# Side-chain substitutions in a minibinder against a DUF302 domain-containing protein

The target is a DUF302 domain-containing protein from Actinomycetes, with the sequence: MDVGIGTYTAMGFDEAVEATREALADRGFGILHEIDLTATLKKKIDKDIERVLILGACNPGFAGEAFDVSKEVALMLPCNVVVRESSGGCVIEAQNPALLAQVISGGLQDMADELSAQMRSMMKDLTR

The starting design is a minibinder of 94 residues: SPFLDALEARVPDLPEKDKDDARLFIQYLRAIMEEAEEKGPRASDEELRELAKGFKATEPYFPDMQAEARQALRAHLERIGAGDRAERMLAILD

Modelled complex:
Amino acid sequence: MDVGIGTYTAMGFDEAVEATREALADRGFGILHEIDLTATLKKKIDKDIERVLILGACNPGFAGEAFDVSKEVALMLPCNVVVRESSGGCVIEAQNPALLAQVISGGLQDMADELSAQMRSMMKDLTR
Amino acid sequence: SPFLDALEARVPDLPEKDKDDARLFIQYLRAIMEEAEEKGPRASDEELRELAKGFKATEPYFPDMQAEARQALRAHLERIGAGDRAERMLAILD
């Protein structure tokens, strides 16, 4: 099982971030946090890495339903979507929703399948 | 594409940190090759330049496959009816 669902895009970083925000918003996901990992590692430990932005994406309807099944889902919420520079473009990766069913509860299987389909659809739209 | 299949076969030999990125990149390159093939001679110069840039971008992962990349791009451009533009697109690999 892969930890993420992802794609490569030839978009530049800022464009890829904006396209990702729009694709998430179109699917009902809000952004609850943003972590600039590049700036954080540089500031905290003087480490240089490529541009990496972590977006904490959350669809409240899915989150609420998942919590009703098991309160432990809060350990995996919000679902991270990462945009990072790679090979002249960017890699965009979402946390694999299948992990909810495999790790937390099989009662989340139908939701994990729907979220997986949404993430794959998003990645297809972002493959450019 | 026999070339892309050859690249995929080499992914296990890459450093672990590069394997996932290389797989995603190969999927992208395959997609844009298929789009160019669908358009054939009607593919725009801009679309073909993006394809050539994609072939060039294989170098960080597969520095020893660059002669093969050049041959594969030329063959693909000729196969889709864009051979008259091949010299300009291959220059991007230089």

The binding site lies mainly on strands of the target and their adjoining loops. From helix 2 of the binder, Leu24 rests on target Gly6, Thr7 and Val91, Phe25 on target Tyr8, and Tyr28 on target Tyr8 and Ala10. Binder Asp21 and, from helix 3, Tyr61 add polar contacts, while binder Asp20 lies near target Glu93.

All structures and binding changes described here are computational predictions, not experimental observations. Each mutant is made from and compared with the baseline, the best design up to that point.

1. Following F25M, predicted binding to the target is essentially unaltered. Methionine takes over the packing of the phenylalanine ring against target Tyr8, and binder Tyr28, a turn further along helix 2, gains contact with target Thr9. A flexible nonpolar chain apparently serves as well here as an aromatic ring. The starting design remains the baseline.

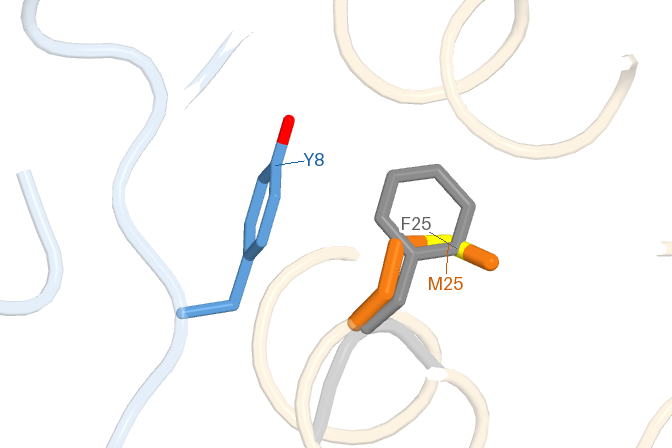
The F25M substitution beside target Tyr8, with the old side chain in gray, the new one in orange and target residues in blue. Here and below, any dashes link polar atoms that lie close in one sampled model; a bond that most other predictions lack is treated as absent in the text.

2. The substitution I32Q in helix 2 leaves modelled binding much as it is. The isoleucine has no steady contact with the target, and the glutamine only grazes Thr127, near the target's C-terminus. Exchanging a branched hydrocarbon for an amide probably matters little because neither is closely engaged. The substitution is not kept.

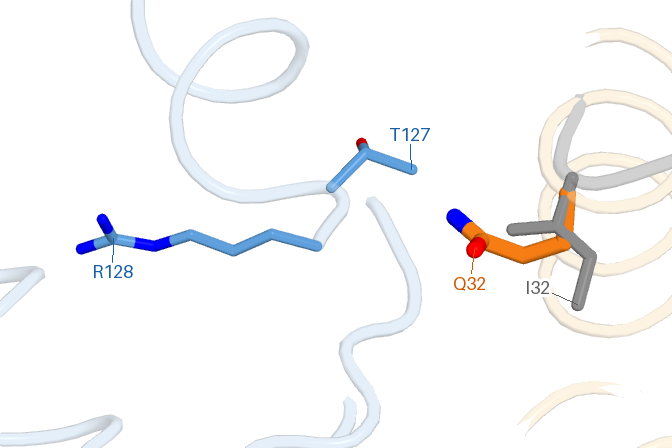
The I32Q substitution, shown with target Thr127 and Arg128.

3. If Y28H is made, binding is predicted to be poorer. Binder Tyr28 lies against target Tyr8 and Ala10, spanning a strand and the loop that follows it. The histidine mutant cannot be placed reliably on the target, so its contacts are unknown, but a smaller, more polar ring may cover this surface less well. Tyr28 is retained.

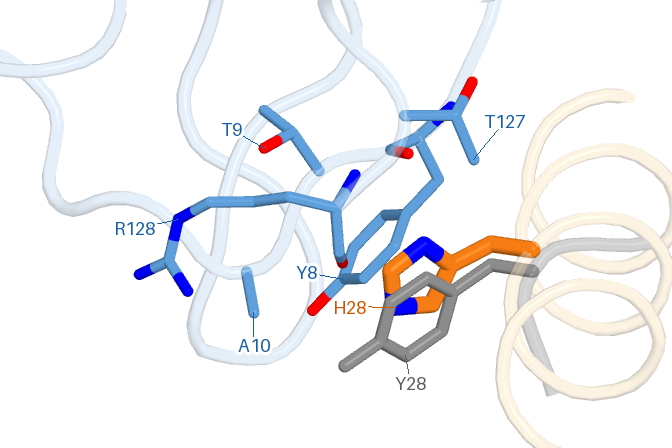
The Y28H substitution, shown with target Tyr8, Thr9, Ala10, Thr127 and Arg128.

4. Following L24F and A57L together, the target is expected to be bound less well than by the baseline. Binder Leu24 fits against target Gly6, Thr7 and Val91, whereas Ala57, in helix 3, just brushes target Ser87. The mutant yields no dependable model of the complex. Both substitutions add bulk and could crowd the interface, but their effects cannot be separated, and neither is carried forward.

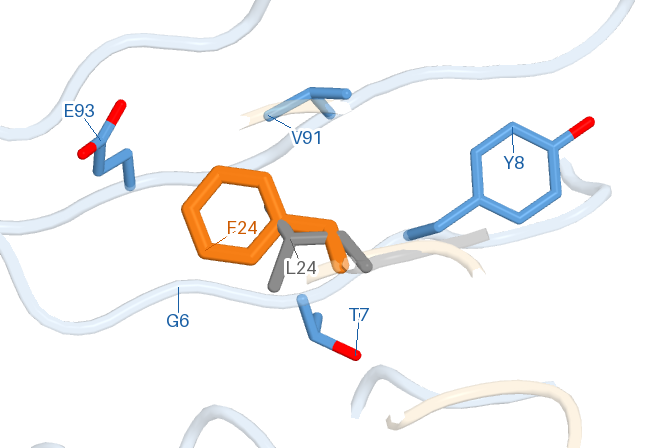
The L24F substitution, shown with target Gly6, Thr7, Tyr8, Val91 and Glu93.

5. In the predictions, Y61W seems to hurt binding. Binder Tyr61 both packs against and hydrogen-bonds to Ser87 in a target loop, while the position of the tryptophan is uncertain. The indole is larger and shaped differently from the phenol ring, and may fit poorly against this loop. The baseline stands.

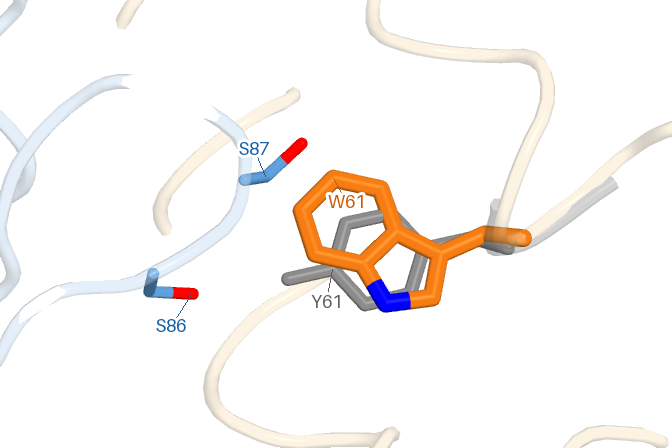
The Y61W substitution beside target Ser86 and Ser87.

6. Following L24K, computed binding is reduced. The leucine covers the small, uncharged strand residues Gly6, Thr7 and Val91 of the target, and no trustworthy arrangement emerges for the lysine. A charged amine would presumably be costly to strip of water on such a surface. Leucine stays at position 24.

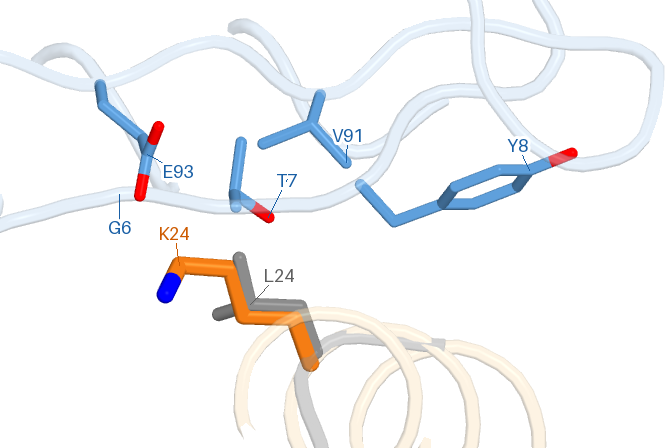
The L24K substitution, shown with target Gly6, Thr7, Tyr8, Val91 and Glu93.

7. The substitution D21E in helix 2 weakens predicted binding. Binder Asp21 forms a salt bridge with target Arg84 and a hydrogen bond with target Ser86, and the model cannot say with confidence where glutamate would sit. Since the charge is conserved, the loss suggests that geometry matters: an extra methylene may carry the carboxylate out of register with its partners. Aspartate is retained.

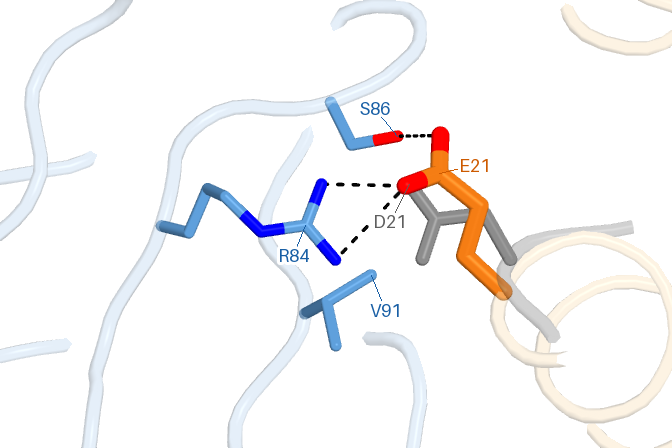
The D21E substitution, shown with target Arg84, Ser86 and Val91.

8. If E35M is made, binding is expected to be comparable to that of the baseline. Neither glutamate nor methionine makes a lasting contact with the target from this position late in helix 2. Elsewhere, binder Asp20 is no longer close to the like charge of target Glu93, without evident benefit. The substitution is set aside.

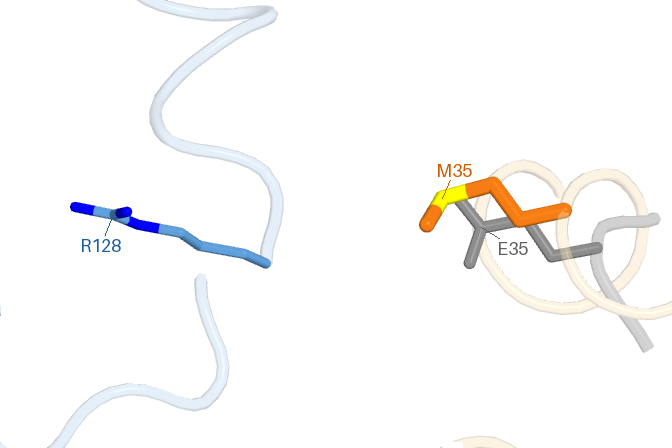
The E35M substitution, shown with target Arg128.

9. Following E35Q, the target is predicted to be bound about as well as by the baseline. Glutamine keeps the size of glutamate without its charge, and makes only a glancing contact with target Thr127. Together with the methionine mutant, this suggests that simply removing the negative charge at position 35 achieves little. The baseline is unchanged.

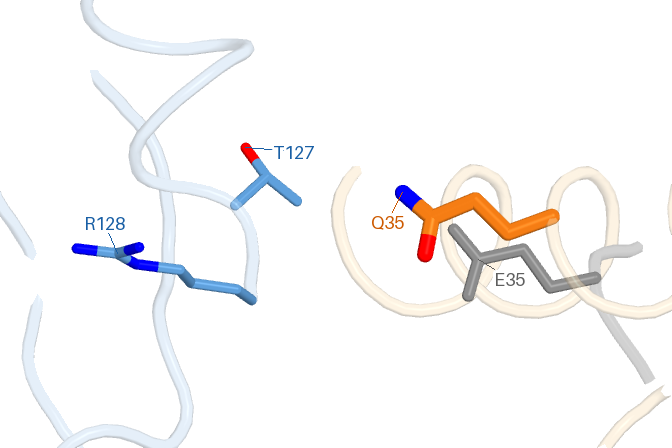
The E35Q substitution, shown with target Thr127 and Arg128.

10. As modelled, Y28L appears to impair binding. Leucine replaces the ring that lies on target Tyr8 and Ala10, and the binding geometry of the mutant is unresolved. Since neither a smaller aromatic ring nor an aliphatic chain matches tyrosine, position 28 may depend on its broad face, its reach or its hydroxyl. The starting design is still the baseline.

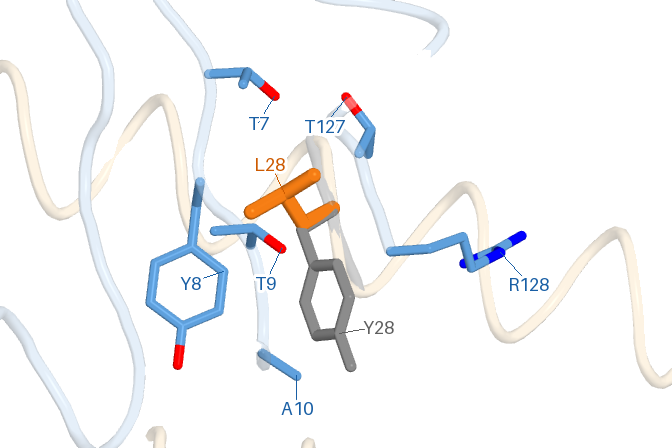
The Y28L mutant laid onto the pose of the baseline, with target Thr7, Tyr8, Thr9, Ala10, Thr127 and Arg128.

11. Following F25L and E35R together, predicted binding is greatly enhanced. Binder Leu25 preserves the packing against target Tyr8. Arg35, unlike the unengaged glutamate, hydrogen-bonds to the backbone of target Lys124 and Thr127, where a helix gives way to the terminal loop. Elsewhere, binder Gln27 gains a hydrogen bond to the backbone of target Gly6, Leu24 gains contact with target Glu93, Tyr28 shifts from target Ala10 to Thr9, and Tyr61 loses its hydrogen bond to target Ser87. Arginine is long and well suited to donating hydrogen bonds to carbonyls at a helix end, which offers a plausible explanation, but neither substitution is tested alone. The double mutant becomes the baseline.

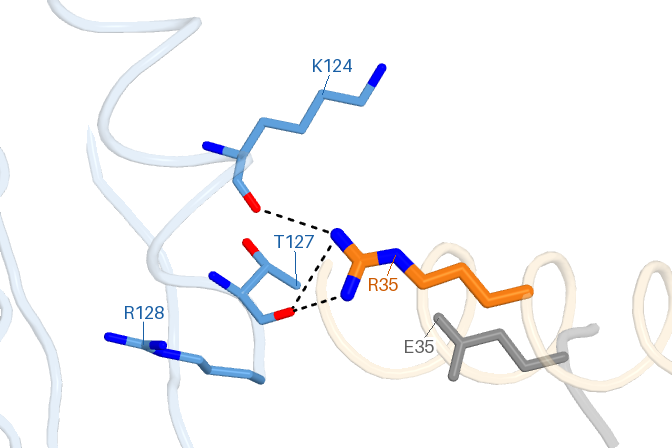
The E35R substitution, shown with target Lys124, Thr127 and Arg128.

12. The substitution D20T in helix 2 strengthens computed binding. Aspartate places a negative charge near target Glu93, whereas the neutral threonine only skims Glu93 and Arg84 of the target. Binder Leu24 loses its contact with Glu93. With so little new contact, relief of charge repulsion is the likeliest source of the gain. Thr20 joins Leu25 and Arg35 in the baseline.

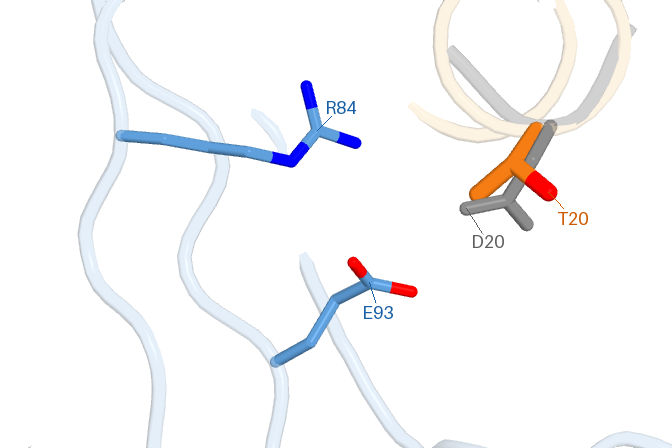
The D20T substitution beside target Arg84 and Glu93.

13. If L25R is made, binding is predicted to be far poorer. Like leucine, arginine lies against target Tyr8, and it adds hydrogen bonds to target Ser86 and the backbone of Ser87. However, binder Ala57 loses the packing and backbone hydrogen bond that it makes with Ser87 in the baseline, and Tyr28 loses contact with target Thr9. The long, charged side chain may intrude between helix 3 and the target loop, at a cost its own hydrogen bonds do not repay. Leu25 is retained.

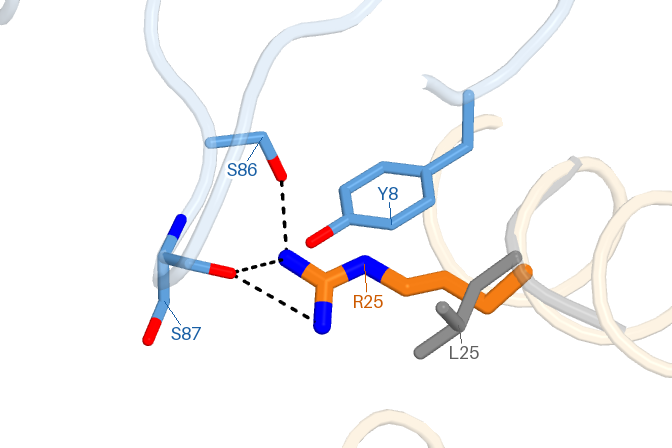
The L25R substitution, shown with target Tyr8, Ser86 and Ser87.

14. Following E50S, the target is expected to be bound better than by the baseline. In helix 3 of the binder, Glu50 makes marginal contact with target Ala10, and serine is similarly peripheral to target Ala10 and Arg128. The firmer gains lie elsewhere: binder Tyr28 hydrogen-bonds to the backbone of Arg128, and binder Lys53 packs against Ala10. The effect may therefore be indirect, with a small neutral residue allowing its neighbours to settle onto the target. Ser50 is carried forward.

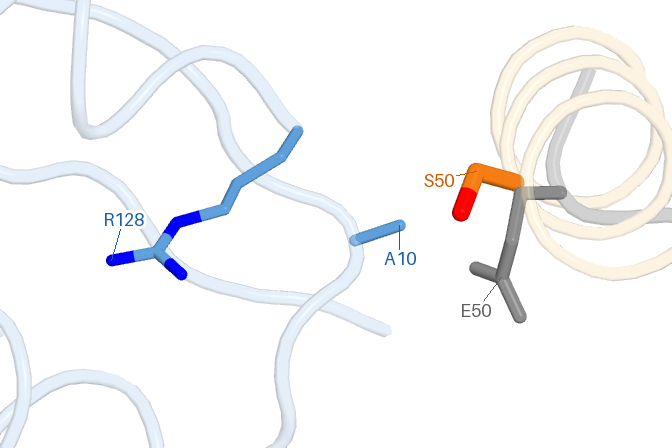
The E50S substitution, shown with target Ala10 and Arg128.

15. In the model, Y61F seems to matter little for binding. In the current baseline, binder Tyr61 hydrogen-bonds to target Ser86 and rests against Ser87. Phenylalanine keeps only the packing, while binder Asp21 gains contact with target Val91. The hydroxyl thus appears dispensable, and the earlier tryptophan mutant suggests that ring size or shape counts for more. The baseline keeps tyrosine.

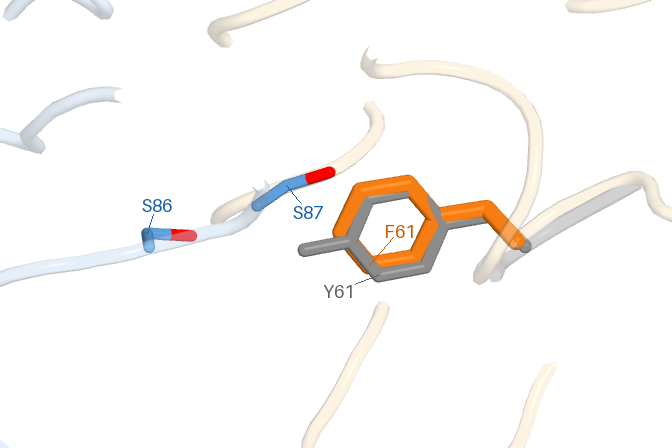
The Y61F substitution beside target Ser86 and Ser87.

16. Following T20N, predicted binding is about the same. Where threonine scarcely reaches target Glu93, asparagine forms a hydrogen bond with it, and binder Leu24 also packs against that residue. The new bond may merely replace bonds that both groups would otherwise make with water. Thr20 stays in the baseline.

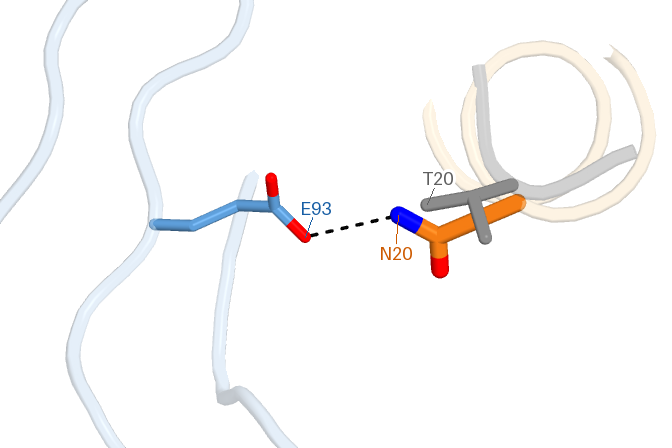
The T20N substitution beside target Glu93.

17. The substitution T20H leaves computed binding largely as it is. Histidine replaces the faint contact of threonine with both packing and a hydrogen bond to target Glu93, while binder Leu24 loses contact with target Gly6. The similar performance of threonine, asparagine and histidine suggests that the absence of a negative charge matters more here than any particular contact. The substitution is not adopted.

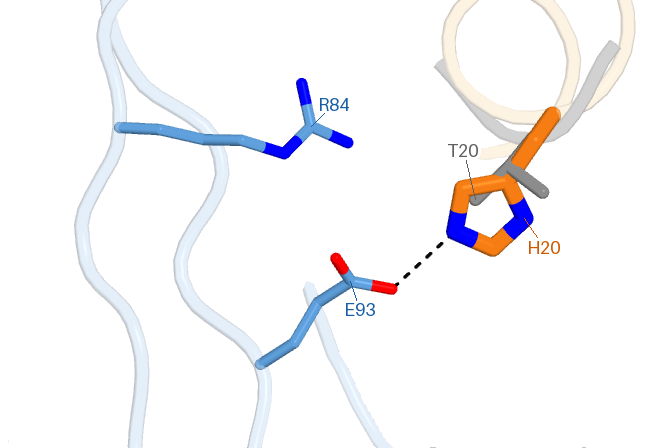
The T20H substitution, shown with target Arg84 and Glu93.

The best design overall is mutant 14, which carries D20T, F25L, E35R and E50S and is predicted to bind far better than the starting design. Its sequence is: SPFLDALEARVPDLPEKDKTDARLLIQYLRAIMERAEEKGPRASDEELRSLAKGFKATEPYFPDMQAEARQALRAHLERIGAGDRAERMLAILD

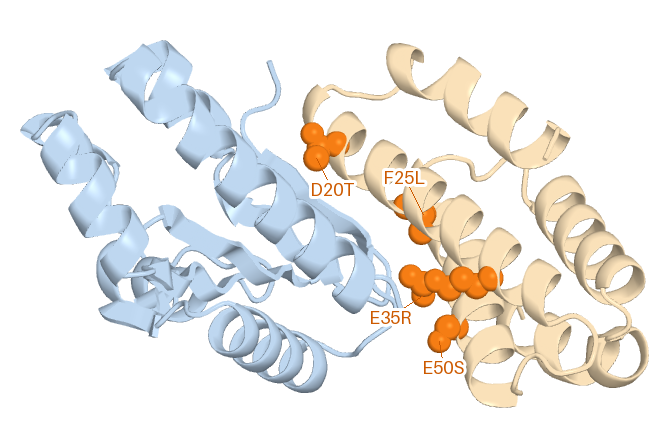
The whole final complex, with the target in pale blue, the binder in pale orange and the side chains that differ from the start as orange spheres.

The final interface is modelled with confidence, and binder helix 2 carries most of it. The predictions favor a short acidic side chain at position 21, paired with target Arg84 and Ser86, and leucine at 24, over target Gly6, Thr7 and Val91. They favor a nonpolar residue such as leucine at 25, against target Tyr8, and tyrosine at 28, which spans target Tyr8, Thr9, Thr127 and Arg128. Further along, binder Ile32 packs on target Thr127 and Arg35 reaches the backbone of target Lys124 and Thr127, although the benefit of arginine is seen only together with Leu25.

On helix 3, binder Lys53 meets target Ala10, and the small Ala57 sits against target Tyr8 and Ser87. Either tyrosine or phenylalanine serves at position 61, beside target Ser87. At the margins, the predictions favor an uncharged polar residue at binder position 20 and serine over glutamate at 50.

The binder changes they disfavor are a positive charge at 24 or 25, a longer acid at 21, histidine or leucine at 28, tryptophan at 61, and added bulk at 24 and 57 together. An extra hydrogen bond does not by itself improve predicted binding, particularly when it comes at the expense of existing packing.